Target, a cyclic nucleotide-binding domain-containing protein from Comamonadaceae: MQFLNQIPVGEPISVSRGQSLLVAGGVGPVWRVTQGVFKLERQGQDGPILVQLAQAGDLIGVESLCAEPYAFTAVALVAAQALPLAASQDLDRYTTMTQGFMQQQRQTCDMHRLRTGTIVQRLAYLLTVLGKQADGRVLPVQRKELPTLKEMARVVDSTFETVCRELNTLLPERKQPRLRVPSVWAVGQPFAMAA

Starting design, an 89-residue minibinder: GDADMRLLAEVLPAMIAHLRSPASHDPYTREYDKLAALLLPFYRRLHREVKRAKAGRLNPVDRRVERLLDEAEAALVRRQEANARLAAQ

Co-folded model of the target and the binder:
């Protein structure tokens, strides 16, 4: 939908990790995620149910264009930003709803990939979702930019302990090799490897 | 216009796939059902306006969109019947 950039917008807001942009049952505008990722949750019998992730470039709250309350609560999975859309014309409304439908199909595939395969595969995919930019590029994610390990475990349907262990394979906390100098090789060692 | 028809050719297959998947009480599935029901009449109107503007001389993409709309609308009717049966249980 090439006309979304022509829709009037309000001022962007920043949402801290763990804070809500909007809540289920509330009324308000459609939002475009400009940075970060939101989780979309609905209340279940045993606590919140994670339904989808909305990444940078995605819309949240498209149901409001049909005079319906928000279906889900949107919570920042990482520090995030979003801006509200003022879709006042019928074409803007339908264009916005069309993007919502198309992104939700991708969001469904994302949740499947986040919940199947090995934990390393799921985490690697989560890192691509977290690194997605509004222009479509995927940038590397640093550890300081991640969700909590507990939230990552919830997203990939694993345990805190497993995520902690397997994440170190993908994003090692240390980049230096562990230095070990055998007494026999006191002179040896590390010779610089040409780059 | 032609760009709109190319976009519909991308979205309608995804909508058909959703509507042909199992119906359920799942809130996420039901939101997609609502979106499809709101969008399909608009897509049909958009296609009809394109057809009128071209005096019925549709290109291959326009004709593909017409077939996809027929398919999606039929799938929506079947989905709504399935949802009605679920609600009666």
């Amino acid at each position: 939908m090439q006309f979304l950039n022509q829709i009037p917008v309000g001022e962007p807001i920043s949402v801290s990790r763990g804070q809500s942009l909007l809540v289920a049952g509330g009324v308000g505008p459609v939002w475009r995620v400009t940075q970060g990722v939101f989780k979309l949750e609905r209340q279940g019998q045993d606590g919140p149910i994670l339904v989808q992730l909305a990444q940078a470039g995605d819309l949240i709250g498209v149901e409001s264009l049909c005079a319906e309350p928000y279906a889900f609560t949107a919570v920042a999975l990482v520090a995030a930003q979003a801006l509200p859309l003022a879709a006042s014309q019928d074409l803007d409304r339908y264009t916005t709803m069309t993007q919502g439908f198309m992104q939700q199909q991708r969001q469904t595939c994302d949740m499947h990939r986040l919940r199947t395969g090995t934990i390393v595969q799921r985490l690697a995919y989560l890192l691509t979702v977290l690194g997605k930019q509004a222009d479509g590029r995927v940038l590397p994610v640093q550890r300081k930019e991640l969700p909590t390990l507990k939230e990552m475990a919830r997203v990939v349907d694993s345990t805190f302990e497993t995520v902690c262990r397997e994440l170190n394979t993908l994003l090692p906390e240390r980049k230096q090799p562990r230095l070990r100098v055998p007494s026999v090789w006191a002179v040896g060692q590390p010779f610089a490897m040409a780059a | 216009g032609d760009a709109d028809m190319r976009l519909l050719a991308e979205v309608l297959p995804a909508m058909i796939a959703h509507l042909r998947s199992p119906a359920s009480h799942d809130p996420y599935t039901r939101e997609y059902d609502k979106l499809a029901a709101l969008l399909l009449p608009f897509y049909r109107r958009l296609h009809r306006e394109v057809k009128r503007a071209k005096a019925g001389r549709l290109n291959p993409v326009d004709r593909r969109v017409e077939r996809l709309l027929d398919e999606a609308e039929a799938a929506l009717v079947r989905r709504q019947e399935a949802n009605a049966r679920l609600a009666a249980q």

The site centres on a largely nonpolar helical stretch of the target that presents Tyr94, Met97, Thr98, Phe101, Met102 and Gln104. Nearby are the target's N-terminal loop and a patch containing Val62, Glu63, Cys66 and Glu68. The binder faces the site with its first two helices.

All structures and outcomes here come from computation, and none reflects a measured affinity. Each step mutates the incumbent, the best design so far, and is judged against it.

Problem: What follows from Y28I, which replaces an aromatic side chain in the binder's second helix with a branched aliphatic one?

Solution: The mutation is predicted to be neutral, and the starting design stays. Binder Tyr28 lies against target Val51, Gln52, Phe72 and Gln104 and hydrogen-bonds to Gln52. Isoleucine keeps only the packing with Gln52 and Phe72, which suggests that the tyrosine's additional contacts bring little net benefit.

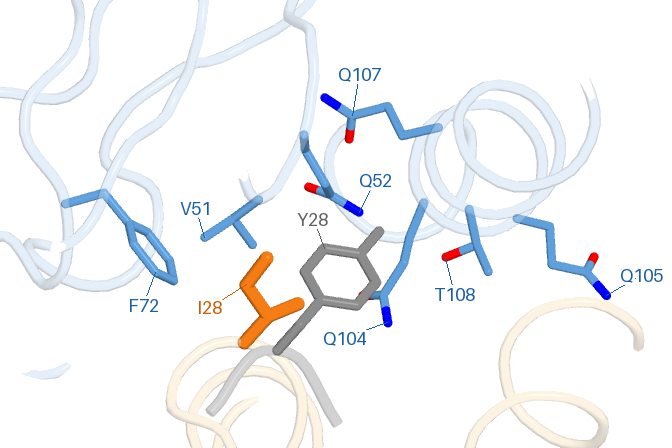
Y28I is shown with the old side chain in gray, the new one in orange, and target residues including Gln52, Phe72 and Gln104 in blue. Each close-up shows one of several predicted models, with close polar atoms joined by dashes; only those that persist from model to model count as bonds in the text.

Problem: How does the design fare with E10Y, an acid exchanged for an aromatic residue in the first helix?

Solution: It is predicted to bind worse, so Glu10 is retained. The glutamate only grazes target Met102, whereas tyrosine settles against it. Binder Leu7 loses its own contact with that methionine, however, so the ring may simply displace useful packing.

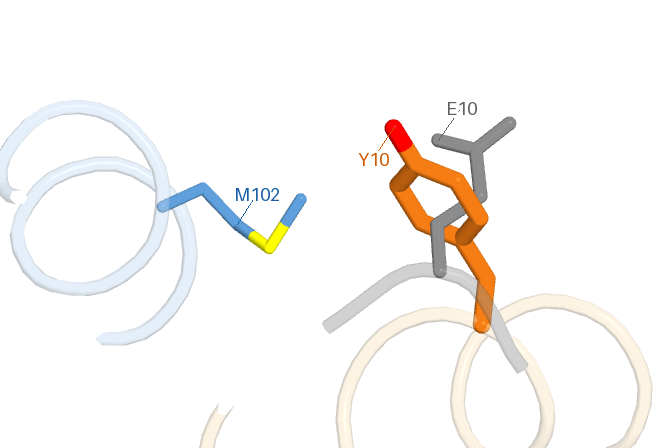
E10Y is shown beside target Met102.

Problem: What is the effect of F42M, in the second helix?

Solution: This variant is less likely to bind, by the model, and is set aside. Both side chains rest on target Tyr94, but a flexible thioether probably matches that ring less well than the flat, rigid face of phenylalanine.

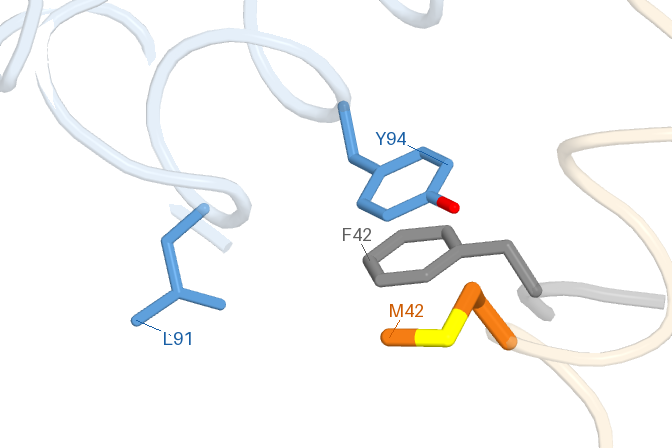
F42M is shown with target Leu91 and Tyr94.

Problem: What happens when H18N in the first helix is combined with K34R in the second?

Solution: The pair is predicted to be strongly deleterious and is dropped. In the incumbent, binder His18 leans on target Phe101, while binder Lys34 just brushes target Glu68. The mutant cannot be placed reliably on the target, so its contacts are unknown. Losing the histidine ring is a plausible cause, but neither mutation is tested alone.

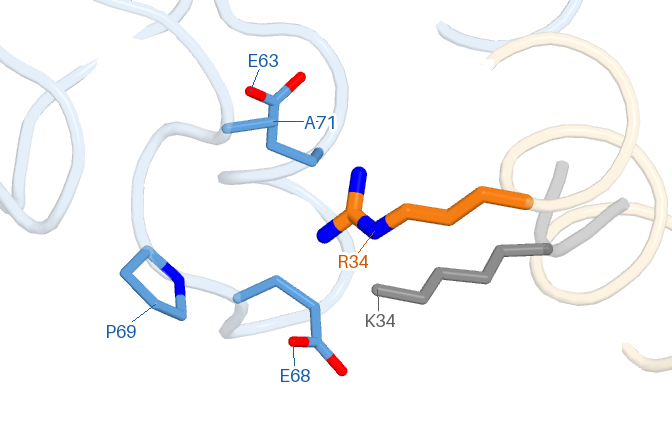
K34R is shown near target Glu63, Glu68, Pro69 and Ala71.

Problem: How does A36L, which enlarges a small side chain in the second helix, compare with the incumbent?

Solution: It is predicted to bind far worse, and Ala36 stays. Either residue touches target Phe101. With leucine, binder Tyr43 and Leu46 gain contact with target Tyr94, while binder Leu7 leaves target Met102. Extra bulk against Phe101 may push the helices into a poorer overall fit.

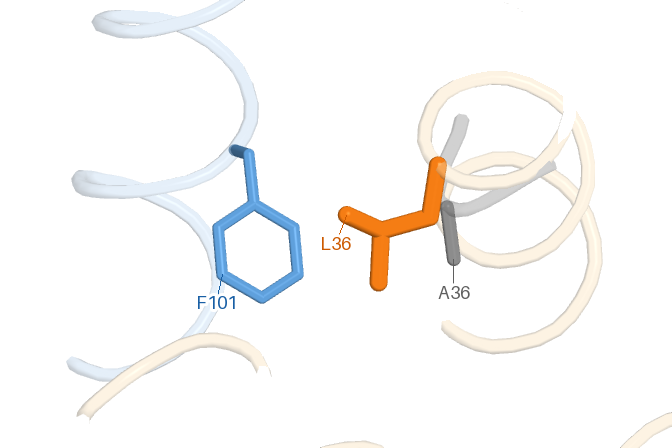
A36L is shown against target Phe101.

Problem: What comes of making E31W and F42Y together in the second helix?

Solution: The combination is predicted to be neutral and is not carried forward. Binder Glu31 sits near target Glu68, another negative charge. Tryptophan removes that pairing and covers target Val62, Glu63, Cys66 and Glu68. Binder Tyr42 maintains the contact with target Tyr94, and binder Ala14 reaches target Gln105. Both mutations may matter little, or their effects may cancel.

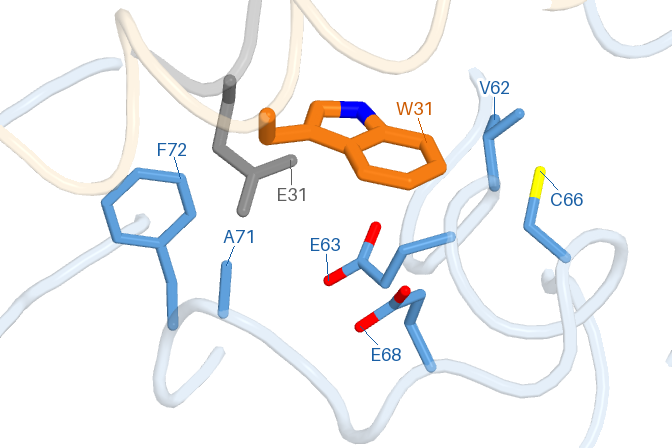
E31W is shown among target residues including Val62, Glu63, Cys66 and Glu68.

Problem: What results from pairing L7Y in the first helix with Y32Q in the second?

Solution: The pair is predicted to boost binding, and this design becomes the incumbent. Binder position 7 trades target Met102 for Phe3, Leu4 and Thr98. Binder Gln32 preserves the tyrosine's contacts with target Phe101 and Gln104, and its amide adds a hydrogen bond to the Phe101 backbone, which may help fix the helix in place.

Elsewhere, binder Ala14 meets target Met102, and binder Glu31 hydrogen-bonds to target Gln104 while lying near Glu63 instead of Glu68. This step cannot divide the credit between the two mutations.

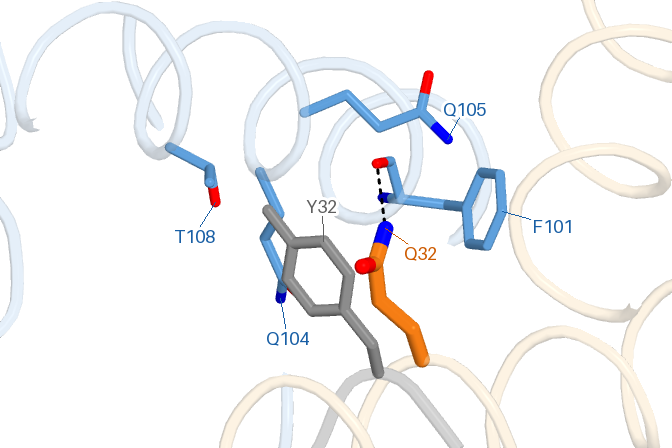
Y32Q is shown with target Phe101, Gln104, Gln105 and Thr108.

Problem: With Tyr7 and Gln32 now in the binder, what does F42L do?

Solution: It is predicted to diminish binding sharply, so Phe42 remains. In this incumbent the ring spans target Phe3 and Tyr94, whereas leucine reaches only Tyr94. Binder Glu31 also loses its hydrogen bond to target Gln104, and binder Lys34 its contact with target Glu68. Hydrophobicity alone seems insufficient at position 42.

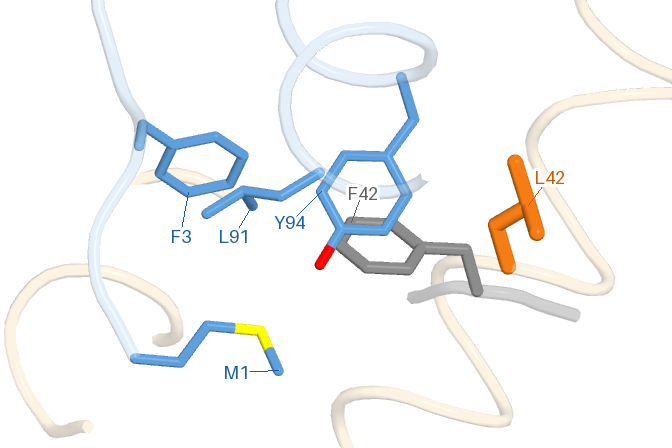
F42L is shown with target Met1, Phe3, Leu91 and Tyr94.

Problem: What about F42D, which puts a short, charged side chain at the same position?

Solution: By the model, this design is far less likely to bind, and it is discarded. Aspartate loses target Phe3 and scarcely reaches Tyr94, and the hydrogen bonds from binder Glu31 to target Gln104 and from binder Gln32 to the target backbone disappear. A carboxylate is probably costly to strip of water among these aromatic neighbours.

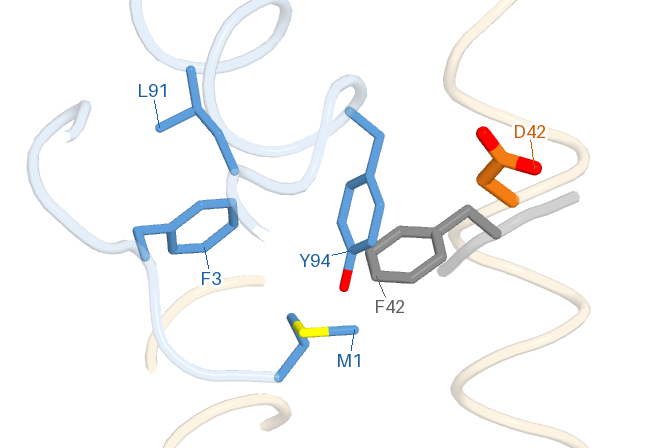
F42D is shown facing target Phe3 and Tyr94, with Met1 and Leu91 also drawn.

Problem: How does E31F, made alone in the second helix, change the prediction?

Solution: The mutation is predicted to be beneficial and joins the incumbent. Binder Glu31 hydrogen-bonds to target Gln104 but sits close to the negative Glu63. Phenylalanine gives up that bond and lies across target Val62, Glu63 and Cys66, likely replacing repulsion with nonpolar packing. Tryptophan reaches the same patch without a net gain, perhaps because it is larger or because F42Y accompanies it.

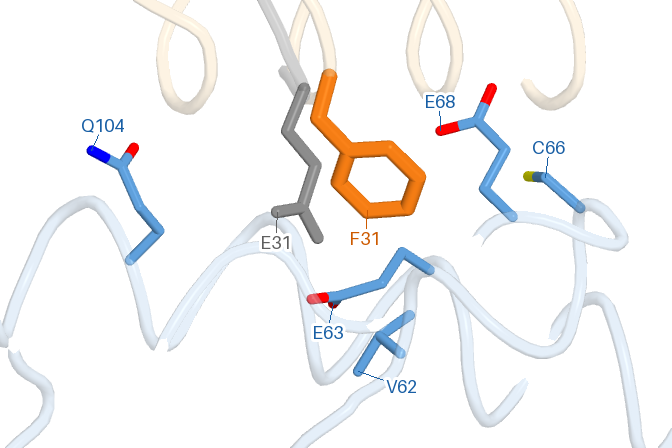
E31F is shown with target Val62, Glu63, Cys66, Glu68 and Gln104.

Problem: What happens when Y7V shortens a side chain in the first helix?

Solution: The variant is predicted to bind about as well, and the incumbent keeps Tyr7. The tyrosine touches target Phe3 and Thr98, while valine finds no lasting partner, and binder Phe42 also parts from Phe3. Since these losses cost little, the earlier paired gain may owe more to Gln32, although the background has changed.

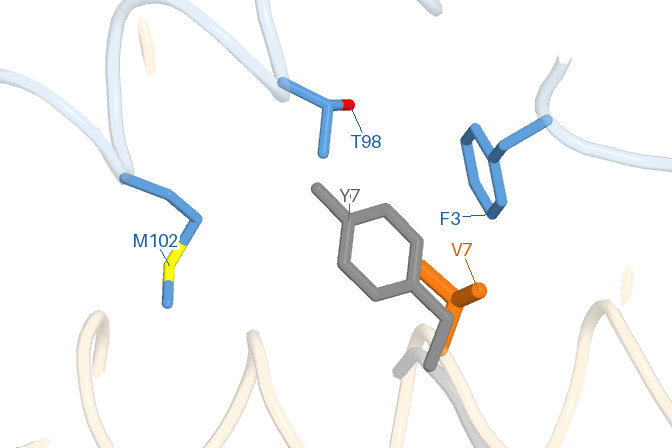
Y7V is shown near target Phe3, Thr98 and Met102.

Problem: What is the result of A3S, which adds a hydroxyl near the start of the first helix?

Solution: The change is predicted to be neutral and is not kept. Binder Ala3 touches target Gln2, and serine makes no consistent contact, so this edge of the interface appears to contribute little.

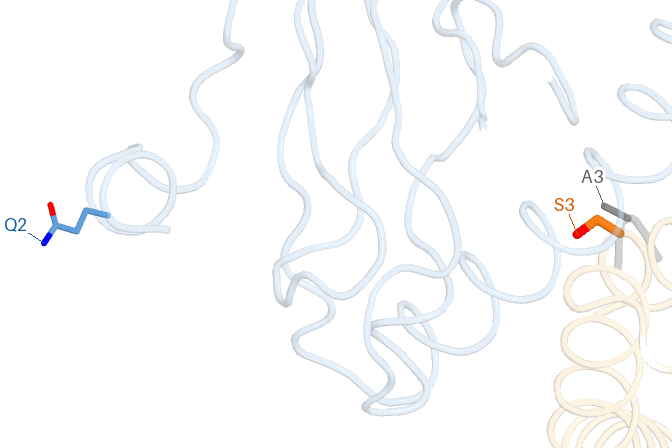
A3S is shown beside target Gln2.

Problem: How do Y7F and Q32N, which remove a hydroxyl and a methylene group respectively, fare together?

Solution: They are predicted to diminish binding, and the incumbent stands. Binder Phe7 holds target Thr98 but loses Phe3, from which binder Phe42 and Leu46 also separate. Binder Asn32 still touches target Phe101 and hydrogen-bonds to Gln104, but the bond to the Phe101 backbone is gone. A new salt bridge between binder Asp26 and target Arg42 does not compensate. Given that position 7 tolerates valine, the shorter amide is the likelier cause, though it is not isolated.

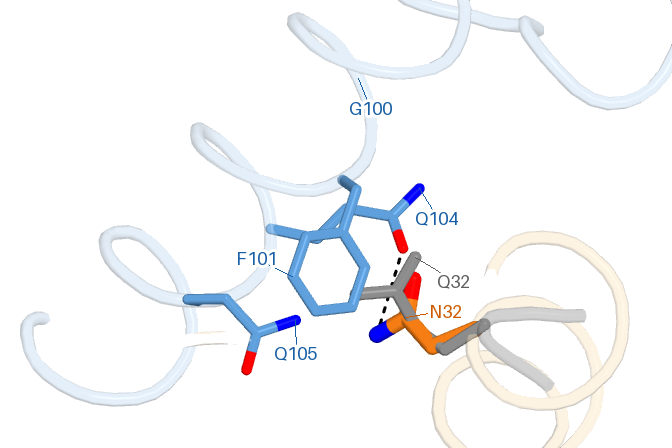
Q32N is shown with target Gly100, Phe101, Gln104 and Gln105.

Problem: What does Y28T, a small polar replacement in the second helix, do?

Solution: The design is predicted to bind better and takes over as incumbent. Binder Tyr28 here contacts target Gln52, Phe72 and Gln104 and hydrogen-bonds to Gln107, whereas threonine touches only Gln104. The contacts do not explain the gain. Smaller size alone is a doubtful reason too, since isoleucine is neutral in the starting design.

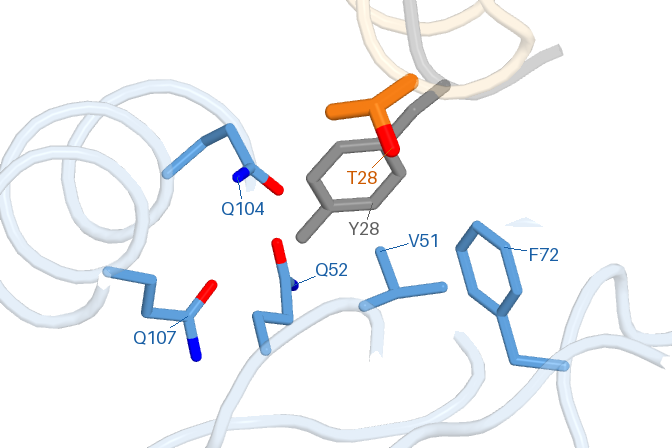
Y28T is shown among target residues including Gln52, Phe72, Gln104 and Gln107.

Problem: What follows from D4E, which lengthens an acidic side chain in the first helix?

Solution: By the model, binding is about as likely as before, so Asp4 stays. The aspartate rests against target Phe3, while glutamate has no persistent partner, suggesting that this contact is dispensable.

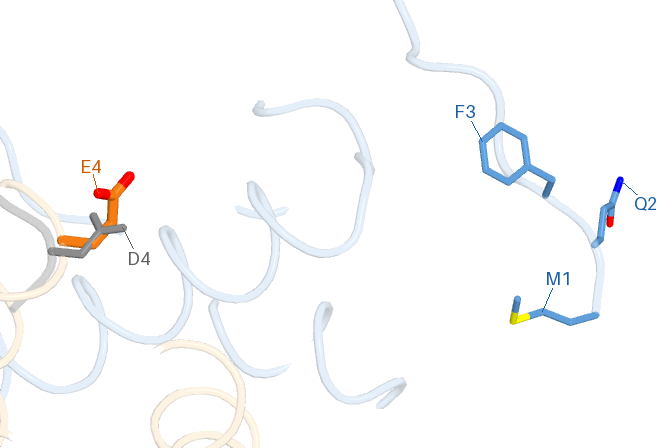
D4E is shown near target Met1, Gln2 and Phe3.

The best design of the series carries L7Y, Y28T, E31F and Y32Q. It is predicted to bind far better than the start, and its interface is modelled with confidence.

Its sequence: GDADMRYLAEVLPAMIAHLRSPASHDPTTRFQDKLAALLLPFYRRLHREVKRAKAGRLNPVDRRVERLLDEAEAALVRRQEANARLAAQ

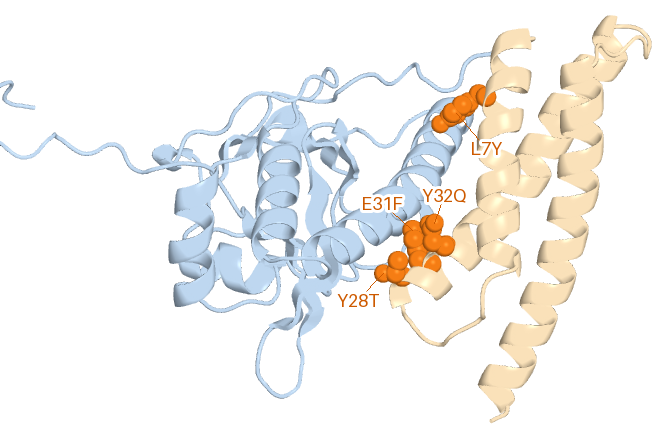
The whole final complex is shown with the target in pale blue, the binder in pale orange, and side chains that differ from the start as orange spheres.

For this target, the predictions favor a closely fitted, mostly nonpolar face. Binder Met15, His18 and Leu35 surround target Phe101, binder Val11 covers target Thr98 and Met102, and binder Leu38 and Leu39 meet target Met97. They favor an aromatic ring at binder position 42, against target Phe3 and Tyr94, and phenylalanine at position 31, over target Val62, Glu63 and Cys66. Glutamine appears to suit position 32, where it reaches the target backbone, and threonine is preferred at 28 for reasons that remain unclear.

Binder positions 3, 4 and 7 tolerate the single mutations tried. The predictions argue against methionine, leucine or aspartate at 42, a bulky residue at 36, tyrosine at 10, the combination of H18N and K34R, and a negative charge at 31 beside the target's glutamates.